User: The starting design is a 92-residue minibinder: DELLYIEVEDYPLGSSGENGTNANVEAISDDALYELKYWKDDDGKYWYVVYKREYDDDGYLEEDELLAYWESDEPMSLDELIKAVLEAYALN

Its target is a phage XkdN-like protein: MAQVNISDFLAQNVSNEPVTEEVRFKRFKSPFIIKEITNDESDQLTKQATVRHIDKRTRQVVEQTDATKYAELLVVASVVQPNLNSAELQKSYGTMGKPVETLKKMLKFSELNELTQRVTDLVGVNNNLDEDVDTVKK

This is the structural model for those sequences.
């Protein structure tokens, strides 16, 4: 290899397919499927993780980013199957518009912990080795 | 109670985000927050939900109260969403 070419890094020459992983629980006929998170998605999750309260003295709304809420939203954003945005799914758990609460009602504590660990491992590892290996040929 | 402001934010509400913009329109009063969340489902329909959250004595938001939800085949305009939030504020 005589020289690294900048063209190797151009947006049209790099894969944009997220790494995915199956997570199977005995209670469910179908597996969960999780994906890695982009930087843009992470930035949006930070905005969603804003908790609001009113300062009673000034009557102003104060916003604070909640790390716990960010972590919950990260797990939800990673799950591509089932679709946690499904209104049918959310309605069946009584959690319309609340995908985090939908997931928490759907899963047992142990299952949610396992899913969270698997999401954390997938996001934190980035799986660069798998994306560099030519195994996608299936 | 007194209306303080209206806020509009775009953010993802779930795993895919790919079929639509998830967004939030809020009316904030000194007693409560009224949130309209909306998203596009896989079947191409738009879903909307309105929640009310009251502030506790320390100024933190309490649990949500579901006020309404509905669907449409076409997205509601921003003006329509703001009107829906203001109606929720006025009635609740």
């Amino acid at each position: 290899m005589a020289q690294v070419n900048i063209s190797d890094f151009l947006a049209q020459n790099v894969s944009n397919e997220p790494v995915t992983e199956e997570v199977r629980f005995k209670r469910f006929k179908s597996p969960f499927i999780i994906k890695e998170i982009t930087n843009d998605e992470s930035d949006q999750l930070t905005k969603q993780a804003t908790v609001r309260h009113i300062d009673k003295r000034t009557r102003q709304v104060v916003e604070q980013t909640d790390a716990t809420k960010y972590a919950e939203l990260l797990v939800v954003a990673s799950v591509v199957q089932p679709n946690l945005n499904s209104a049918e799914l959310q309605k069946s758990y009584g959690t319309m518009g609340k995908p985090v609460e939908t997931l928490k009602k759907m899963l047992k504590f142990s299952e949610l912990n396992e899913l969270t660990q698997r999401v954390t491992d997938l996001v934190g590892v980035n799986n660069n080795l798998d994306e560099d290996v030519d195994t996608v040929k299936k | 109670d007194e209306l303080l402001y209206i806020e509009v934010e775009d953010y993802p509400l779930g795993s895919s985000g790919e079929n639509g913009t998830n967004a939030n329109v809020e009316a904030i009063s000194d007693d409560a927050l009224y949130e309209l969340k909306y998203w596009k489902d896989d079947d191409g329909k738009y879903w909307y939900v309105v929640y009310k959250r009251e502030y506790d004595d320390d100024g933190y938001l309490e649990e949500d109260e579901l006020l309404a939800y509905w669907e449409s085949d076409e997205p509601m305009s921003l003006d329509e969403l703001i009107k829906a939030v203001l109606e929720a504020y006025a009635l609740n």

How does the binder sit?

Reply: The structures and the effects of every mutation are computed, not measured. Binder Glu7, Glu9 and Glu26 form salt bridges with target Arg52, while binder Trp39, Trp47, Val49 and Tyr69 gather around target Met96. Mutations always refer to the binder, and the partners they touch belong to the target. Each design is compared with the working design, the best so far.

User: Consider Glu2Arg, Gly17Ser and Tyr69Trp. In loops, Glu2 pairs with target Arg59 and Gly17 grazes Asn85; Tyr69, on strand 5, rests against Met96. Do they raise, lower or preserve binding?

Reply: They lower predicted binding, so the starting design stays. The binder cannot be placed reliably, leaving no contacts to explain why.

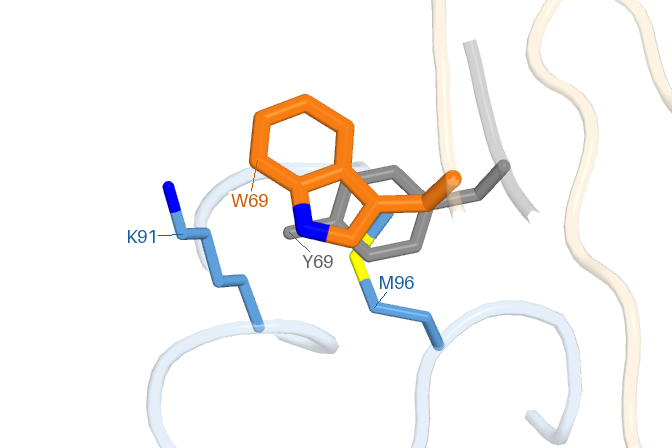
Tyr69Trp beside target Lys91 and Met96, with the old side chain gray, the new one orange and target residues blue. In every panel, a dashed line is a polar contact in that particular model; a bond that most other predictions lack is treated as absent in the text.

User: What would you expect from Glu7Val, Leu13Phe and Ser15Pro? Glu7, on strand 1, pairs with target Arg52 but lies near Glu63. In a loop, Leu13 brushes Gln48 and Ser15 has no steady partner.

Reply: Expect stronger binding, probably; this becomes the working design. Val7 grazes Arg52, Phe13 grazes Gln48, and Pro15 brushes Val76, Ala77 and Asn85. Less charge repulsion or a stiffer loop may help.

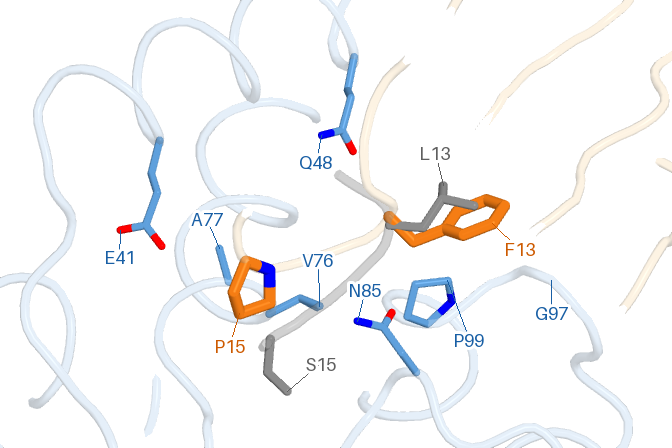
Leu13Phe and Ser15Pro with target Gln48, Val76, Ala77 and Asn85.

User: Choose a label for Glu9Leu: beneficial, detrimental or neutral. Glu9, on strand 1, also pairs with target Arg52 near Glu63.

Reply: Neutral, as predicted, so Glu9 stays. Leucine lies against Arg52, and that packing, with less repulsion, may offset the lost salt bridge.

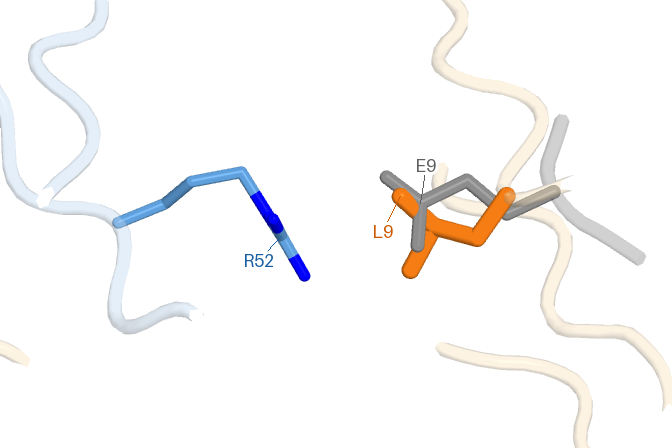
Glu9Leu with target Arg52.

User: On the first two strands, Tyr5 touches target Val61, Tyr11 touches Gln48, and Glu26 pairs with Arg52. Tyr5Phe, Tyr11Ala and Glu26Asn would impair recognition. True?

Reply: True in the prediction, so they are dropped. Phe5 keeps Val61, but Ala11 and Asn26 lose their partners and the binder shifts. Losing aromatic packing and a salt bridge together probably costs it.

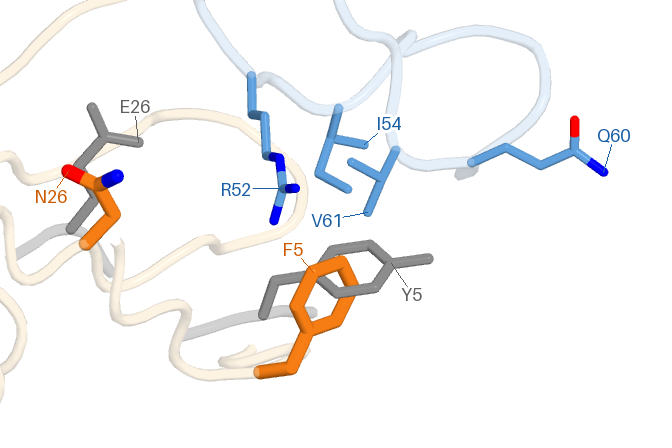
Tyr5Phe and Glu26Asn with target Arg52, Ile54 and Val61.

User: Consider Tyr11Phe, Glu18Pro and Tyr51Phe. Tyr11 meets target Gln48, loop residue Glu18 has no steady partner, and Tyr51, on strand 4, touches Lys98 and hydrogen-bonds to Met96's backbone. What happens to binding?

Reply: Predicted binding rises, and all are carried forward. Phe11 covers Lys47 and Gln48, Pro18 meets Leu45, and Phe51 lies against Gly97 and Lys98. Added nonpolar packing seems to outweigh lost hydrogen bonding.

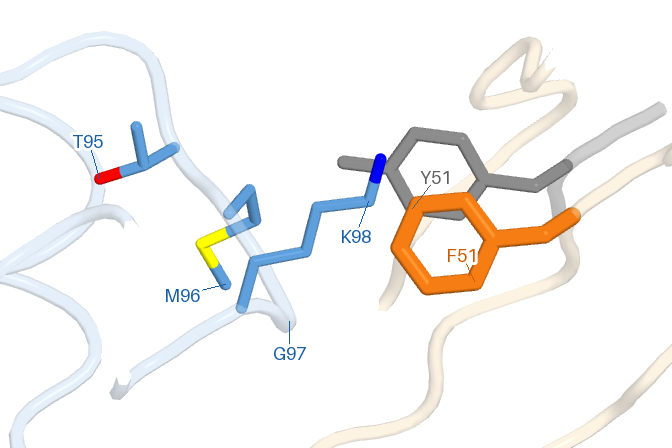
Tyr51Phe with target Met96, Gly97 and Lys98.

User: What would you expect from Phe11Leu, Asn19Val, Asp42Ser and Val49Ala? Phe11 covers target Lys47 and Gln48. Loop residues Asn19 and Asp42 hydrogen-bond to Gln48 and Asn83 respectively, and Val49, on strand 4, touches Met96 and Gly97.

Reply: Expect weaker binding, likely; none is kept. Leu11 retains only Lys47, Val19 disengages, Ser42 touches Asn83 without the hydrogen bond, and Ala49 hardly reaches Gly97. These losses probably add up.

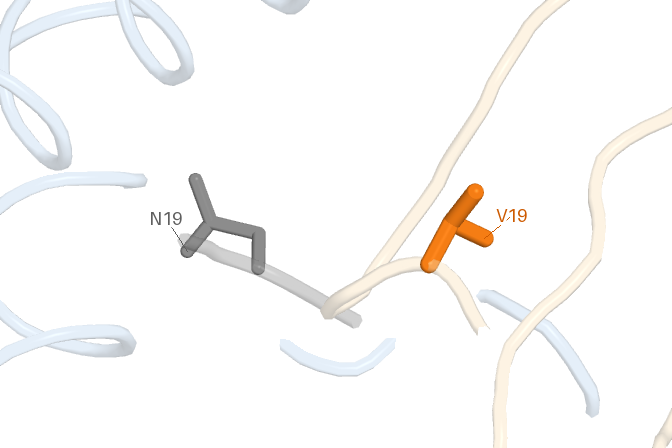
Asn19Val, with the old binder laid onto the new pose and no target residue near enough to draw.

User: Choose a label for Phe11Trp, Asp41Glu and Tyr55Ser. Phe11 sits as before; Asp41, on strand 3, touches target Ser86 and hydrogen-bonds to Ala87's backbone; Tyr55, on strand 4, meets His53.

Reply: Strongly detrimental in the prediction, so the working design stands. Trp11 trades Lys47 for Gln44, Glu41 keeps the same contacts, and Ser55 loses His53. Extra bulk at 11 or the missing ring at 55 could be responsible.

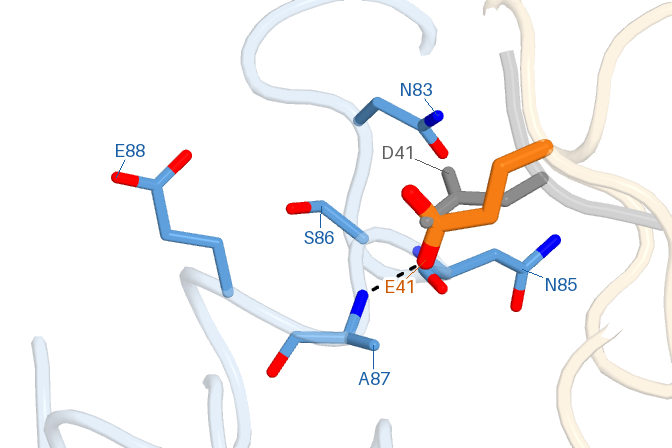
Asp41Glu with target Asn85, Ser86 and Ala87.

User: Glu2 pairs with target Arg59, Tyr5 touches Ile54 and Val61, and Asp10, on strand 1, has no steady partner. Glu2Arg, Tyr5Arg and Asp10Glu would impair recognition. True?

Reply: Not true; predicted recognition improves, and they are kept. Arg5 retains Val61, Glu10 stays free, and Arg2 now faces the like charge of Arg59. Repulsion between binder Arg53 and target Lys69 disappears, but the mutated residues' own contacts don't explain the gain.

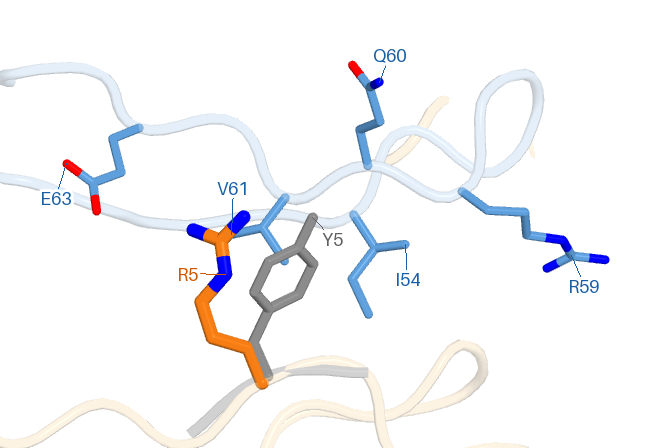
Tyr5Arg with target Ile54, Arg59, Val61 and Glu63.

User: Consider Arg53Tyr, on strand 4, where the arginine has no lasting target contact. Does it raise, lower or preserve binding?

Reply: It raises predicted binding and joins the working design. Tyr53 only brushes target Lys98, while binder Gly59 regains a backbone hydrogen bond with target Ile54. Removing a positive charge near a lysine may help.

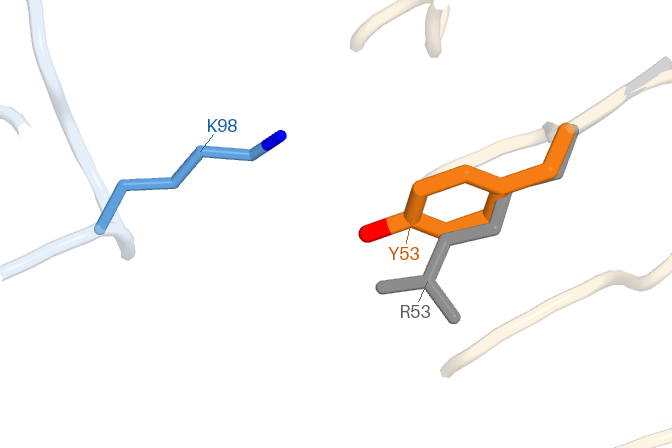
Arg53Tyr with target Lys98.

User: What would you expect from Pro12Asn, Asn22Leu, Asp43Lys and Tyr69Trp? Loop residue Pro12 grazes target Gln44, and Tyr69 touches Lys91 and Met96. Asn22, on strand 2, and Asp43, in a loop, lack steady partners.

Reply: Expect stronger binding, probably; all are adopted. Asn12's backbone hydrogen-bonds to Gln44, Lys43 forms a salt bridge with Glu88, Leu22 stays free, and Trp69 keeps the same partners. The new polar contacts plausibly help. Tyr69Trp also appeared in a losing design, so its own effect is unclear.

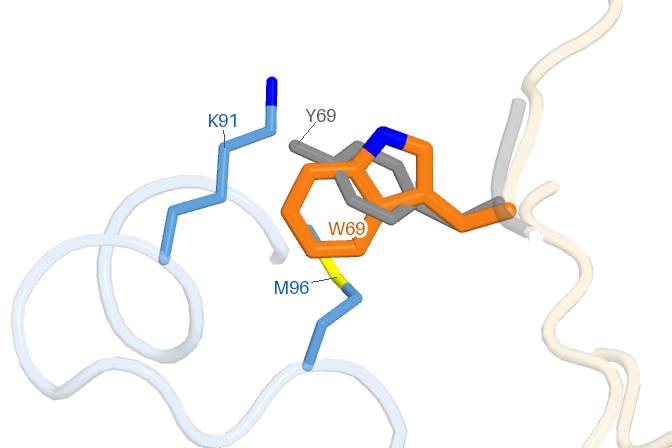
Tyr69Trp with target Lys91 and Met96.

User: Choose a label for Phe13Ala, Asp30Lys, Trp39Tyr and Asp41Ser. Phe13 now covers target Glu41, Gln44 and Leu45, and loop residue Asp30 pairs with Arg59. On strand 3, Trp39 spans Asn85, Met96 and Gly97, and Asp41 touches Ala87.

Reply: Detrimental to predicted binding, so they are discarded. Ala13 disengages, Lys30 loses the salt bridge, and Ser41 makes only glancing contact. Tyr39 hydrogen-bonds to Gly97's backbone but gives up Met96. Reduced packing and the reversed charge are plausible causes.

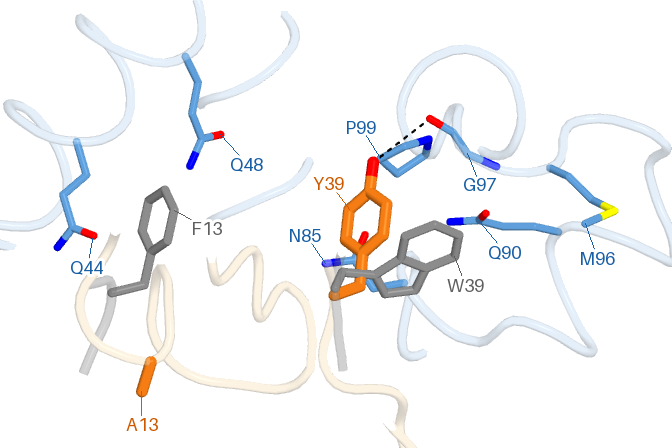
Trp39Tyr and Phe13Ala with target Gln44, Asn85, Met96 and Gly97.

User: Lys40, on strand 3, just reaches target Asn85. Lys40Ile would impair recognition. True?

Reply: Not true; predicted recognition stays about steady, and Lys40 remains. Isoleucine also only grazes Asn85, suggesting that this side chain contributes little.

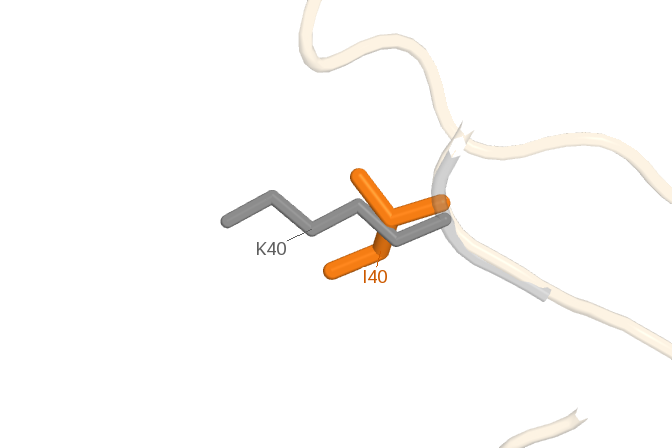
Lys40Ile, with no target residue near enough to draw.

User: Consider Asn12Asp, Ser29Glu, Phe51Trp and Tyr60Gln. Asn12 hydrogen-bonds to target Gln44, Ser29 on strand 2 brushes Ile54, Phe51 meets Lys98, and loop residue Tyr60 meets His53. What happens to binding?

Reply: Predicted binding falls sharply, so none is kept. Trp51 keeps Lys98 and hydrogen-bonds to Met96's backbone, but Asp12 loses its bond, Glu29 and Gln60 have no steady partners, and the binder shifts. The larger ring may displace it, though no design tests that alone.

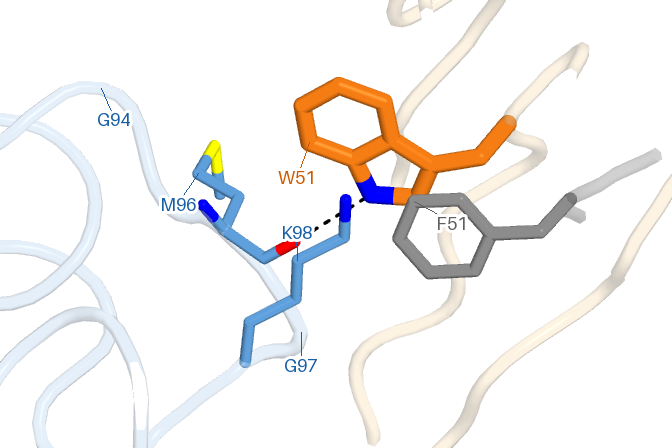
Phe51Trp with target Met96, Gly97 and Lys98.

User: What would you expect from Leu33Glu, Trp47Leu and Asp57Gln? Trp47, on strand 4, spans target Ala87, Lys91 and Met96. Leu33, on strand 3, grazes Arg52, and loop residue Asp57 grazes Lys56.

Reply: Expect much weaker binding; the working design stands. Leu47 reaches only Ala87, while Glu33 and Gln57 remain peripheral. Losing tryptophan's broad surface is the likeliest cause.

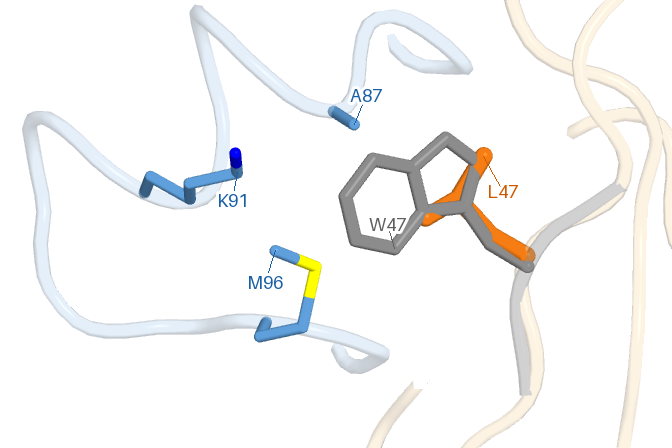
Trp47Leu with target Ala87, Lys91 and Met96.

User: Choose a label for Pro18Leu. Pro18 now touches target Lys35 and Val80, and its backbone hydrogen-bonds to Asn85.

Reply: Neutral in the prediction, so Pro18 stays. Leucine loses Lys35 but keeps Val80 and the backbone bond, which apparently suffices.

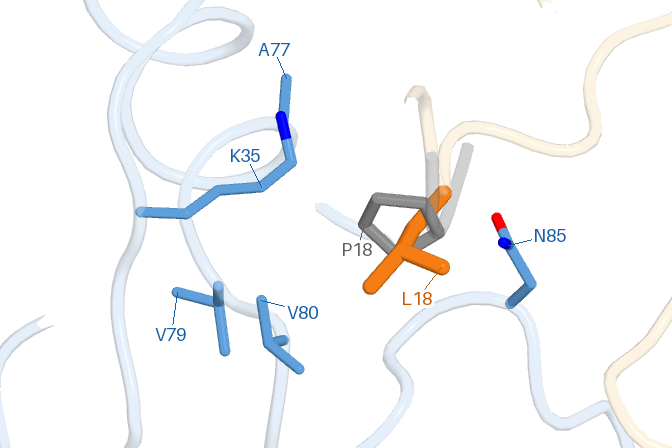
Pro18Leu with target Lys35, Val80 and Asn85.

User: Phe11 covers target Lys47 and Gln48, and Trp69 covers Lys91 and Met96. In a loop, Gly59 bonds to Ile54's backbone and Leu61 brushes Val51 and Arg52. Phe11Leu, Gly59Met, Leu61Trp and Trp69Val would impair recognition. True?

Reply: True as modelled, so they are dropped. Leu11 and Trp61 keep the same partners, Met59 touches Ile54 and Lys56 without the backbone bond, and Val69 scarcely reaches Met96. The changes at 59 and 69 may explain the loss.

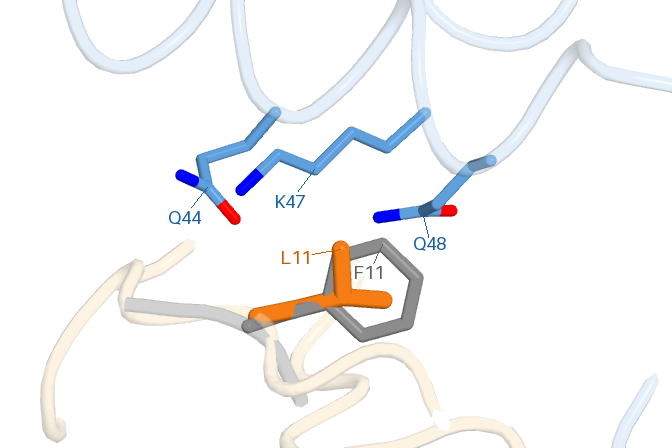
Phe11Leu with target Gln44, Lys47 and Gln48.

User: Which design is best overall?

Reply: The working design completed by Pro12Asn, Asn22Leu, Asp43Lys and Tyr69Trp. It is predicted to bind far better than the start, with a confidently modelled interface: DRLLRIVVEEFNFGPSGPNGTLANVEAISDDALYELKYWKDDKGKYWYVVFKYEYDDDGYLEEDELLAWWESDEPMSLDELIKAVLEAYALN

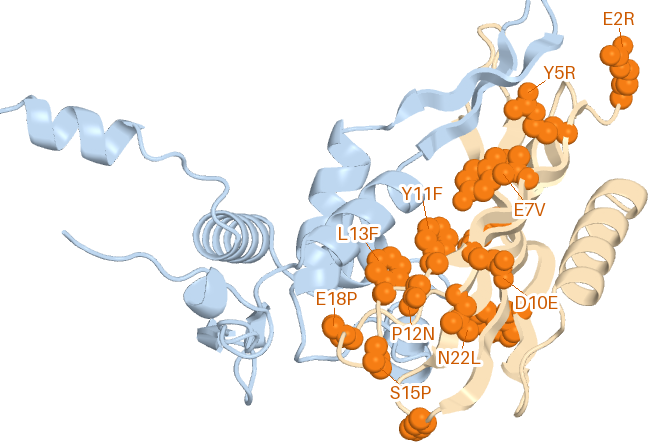
The final complex, with the target pale blue, the binder pale orange and side chains that differ from the start as orange spheres.

User: What does this target want from a binder?

Reply: The predictions favor broad nonpolar packing around target Met96, supplied by binder Trp39, Trp47, Val49 and Trp69, with Phe51 against target Lys98. They also favor aromatic rings at binder 11 and 13, along the helix bearing target Gln44 and Gln48, and at 55 and 60, beside target His53. Binder Gly59 adds a backbone bond to target Ile54.

Complementary charges surround this packing: binder Glu9 and Glu26 meet target Arg52, and binder Asp30, Lys43 and Asp64 meet target Arg59, Glu88 and Lys98 respectively. Not every salt bridge appears necessary, since leucine serves about equally at 9.

The predictions prefer tyrosine to arginine at binder 53. They disfavor shrinking the aromatic contacts, enlarging 11 or 51 to tryptophan, and removing the acids at 26 or 30, although those warnings come from grouped mutations and are less certain for any single position.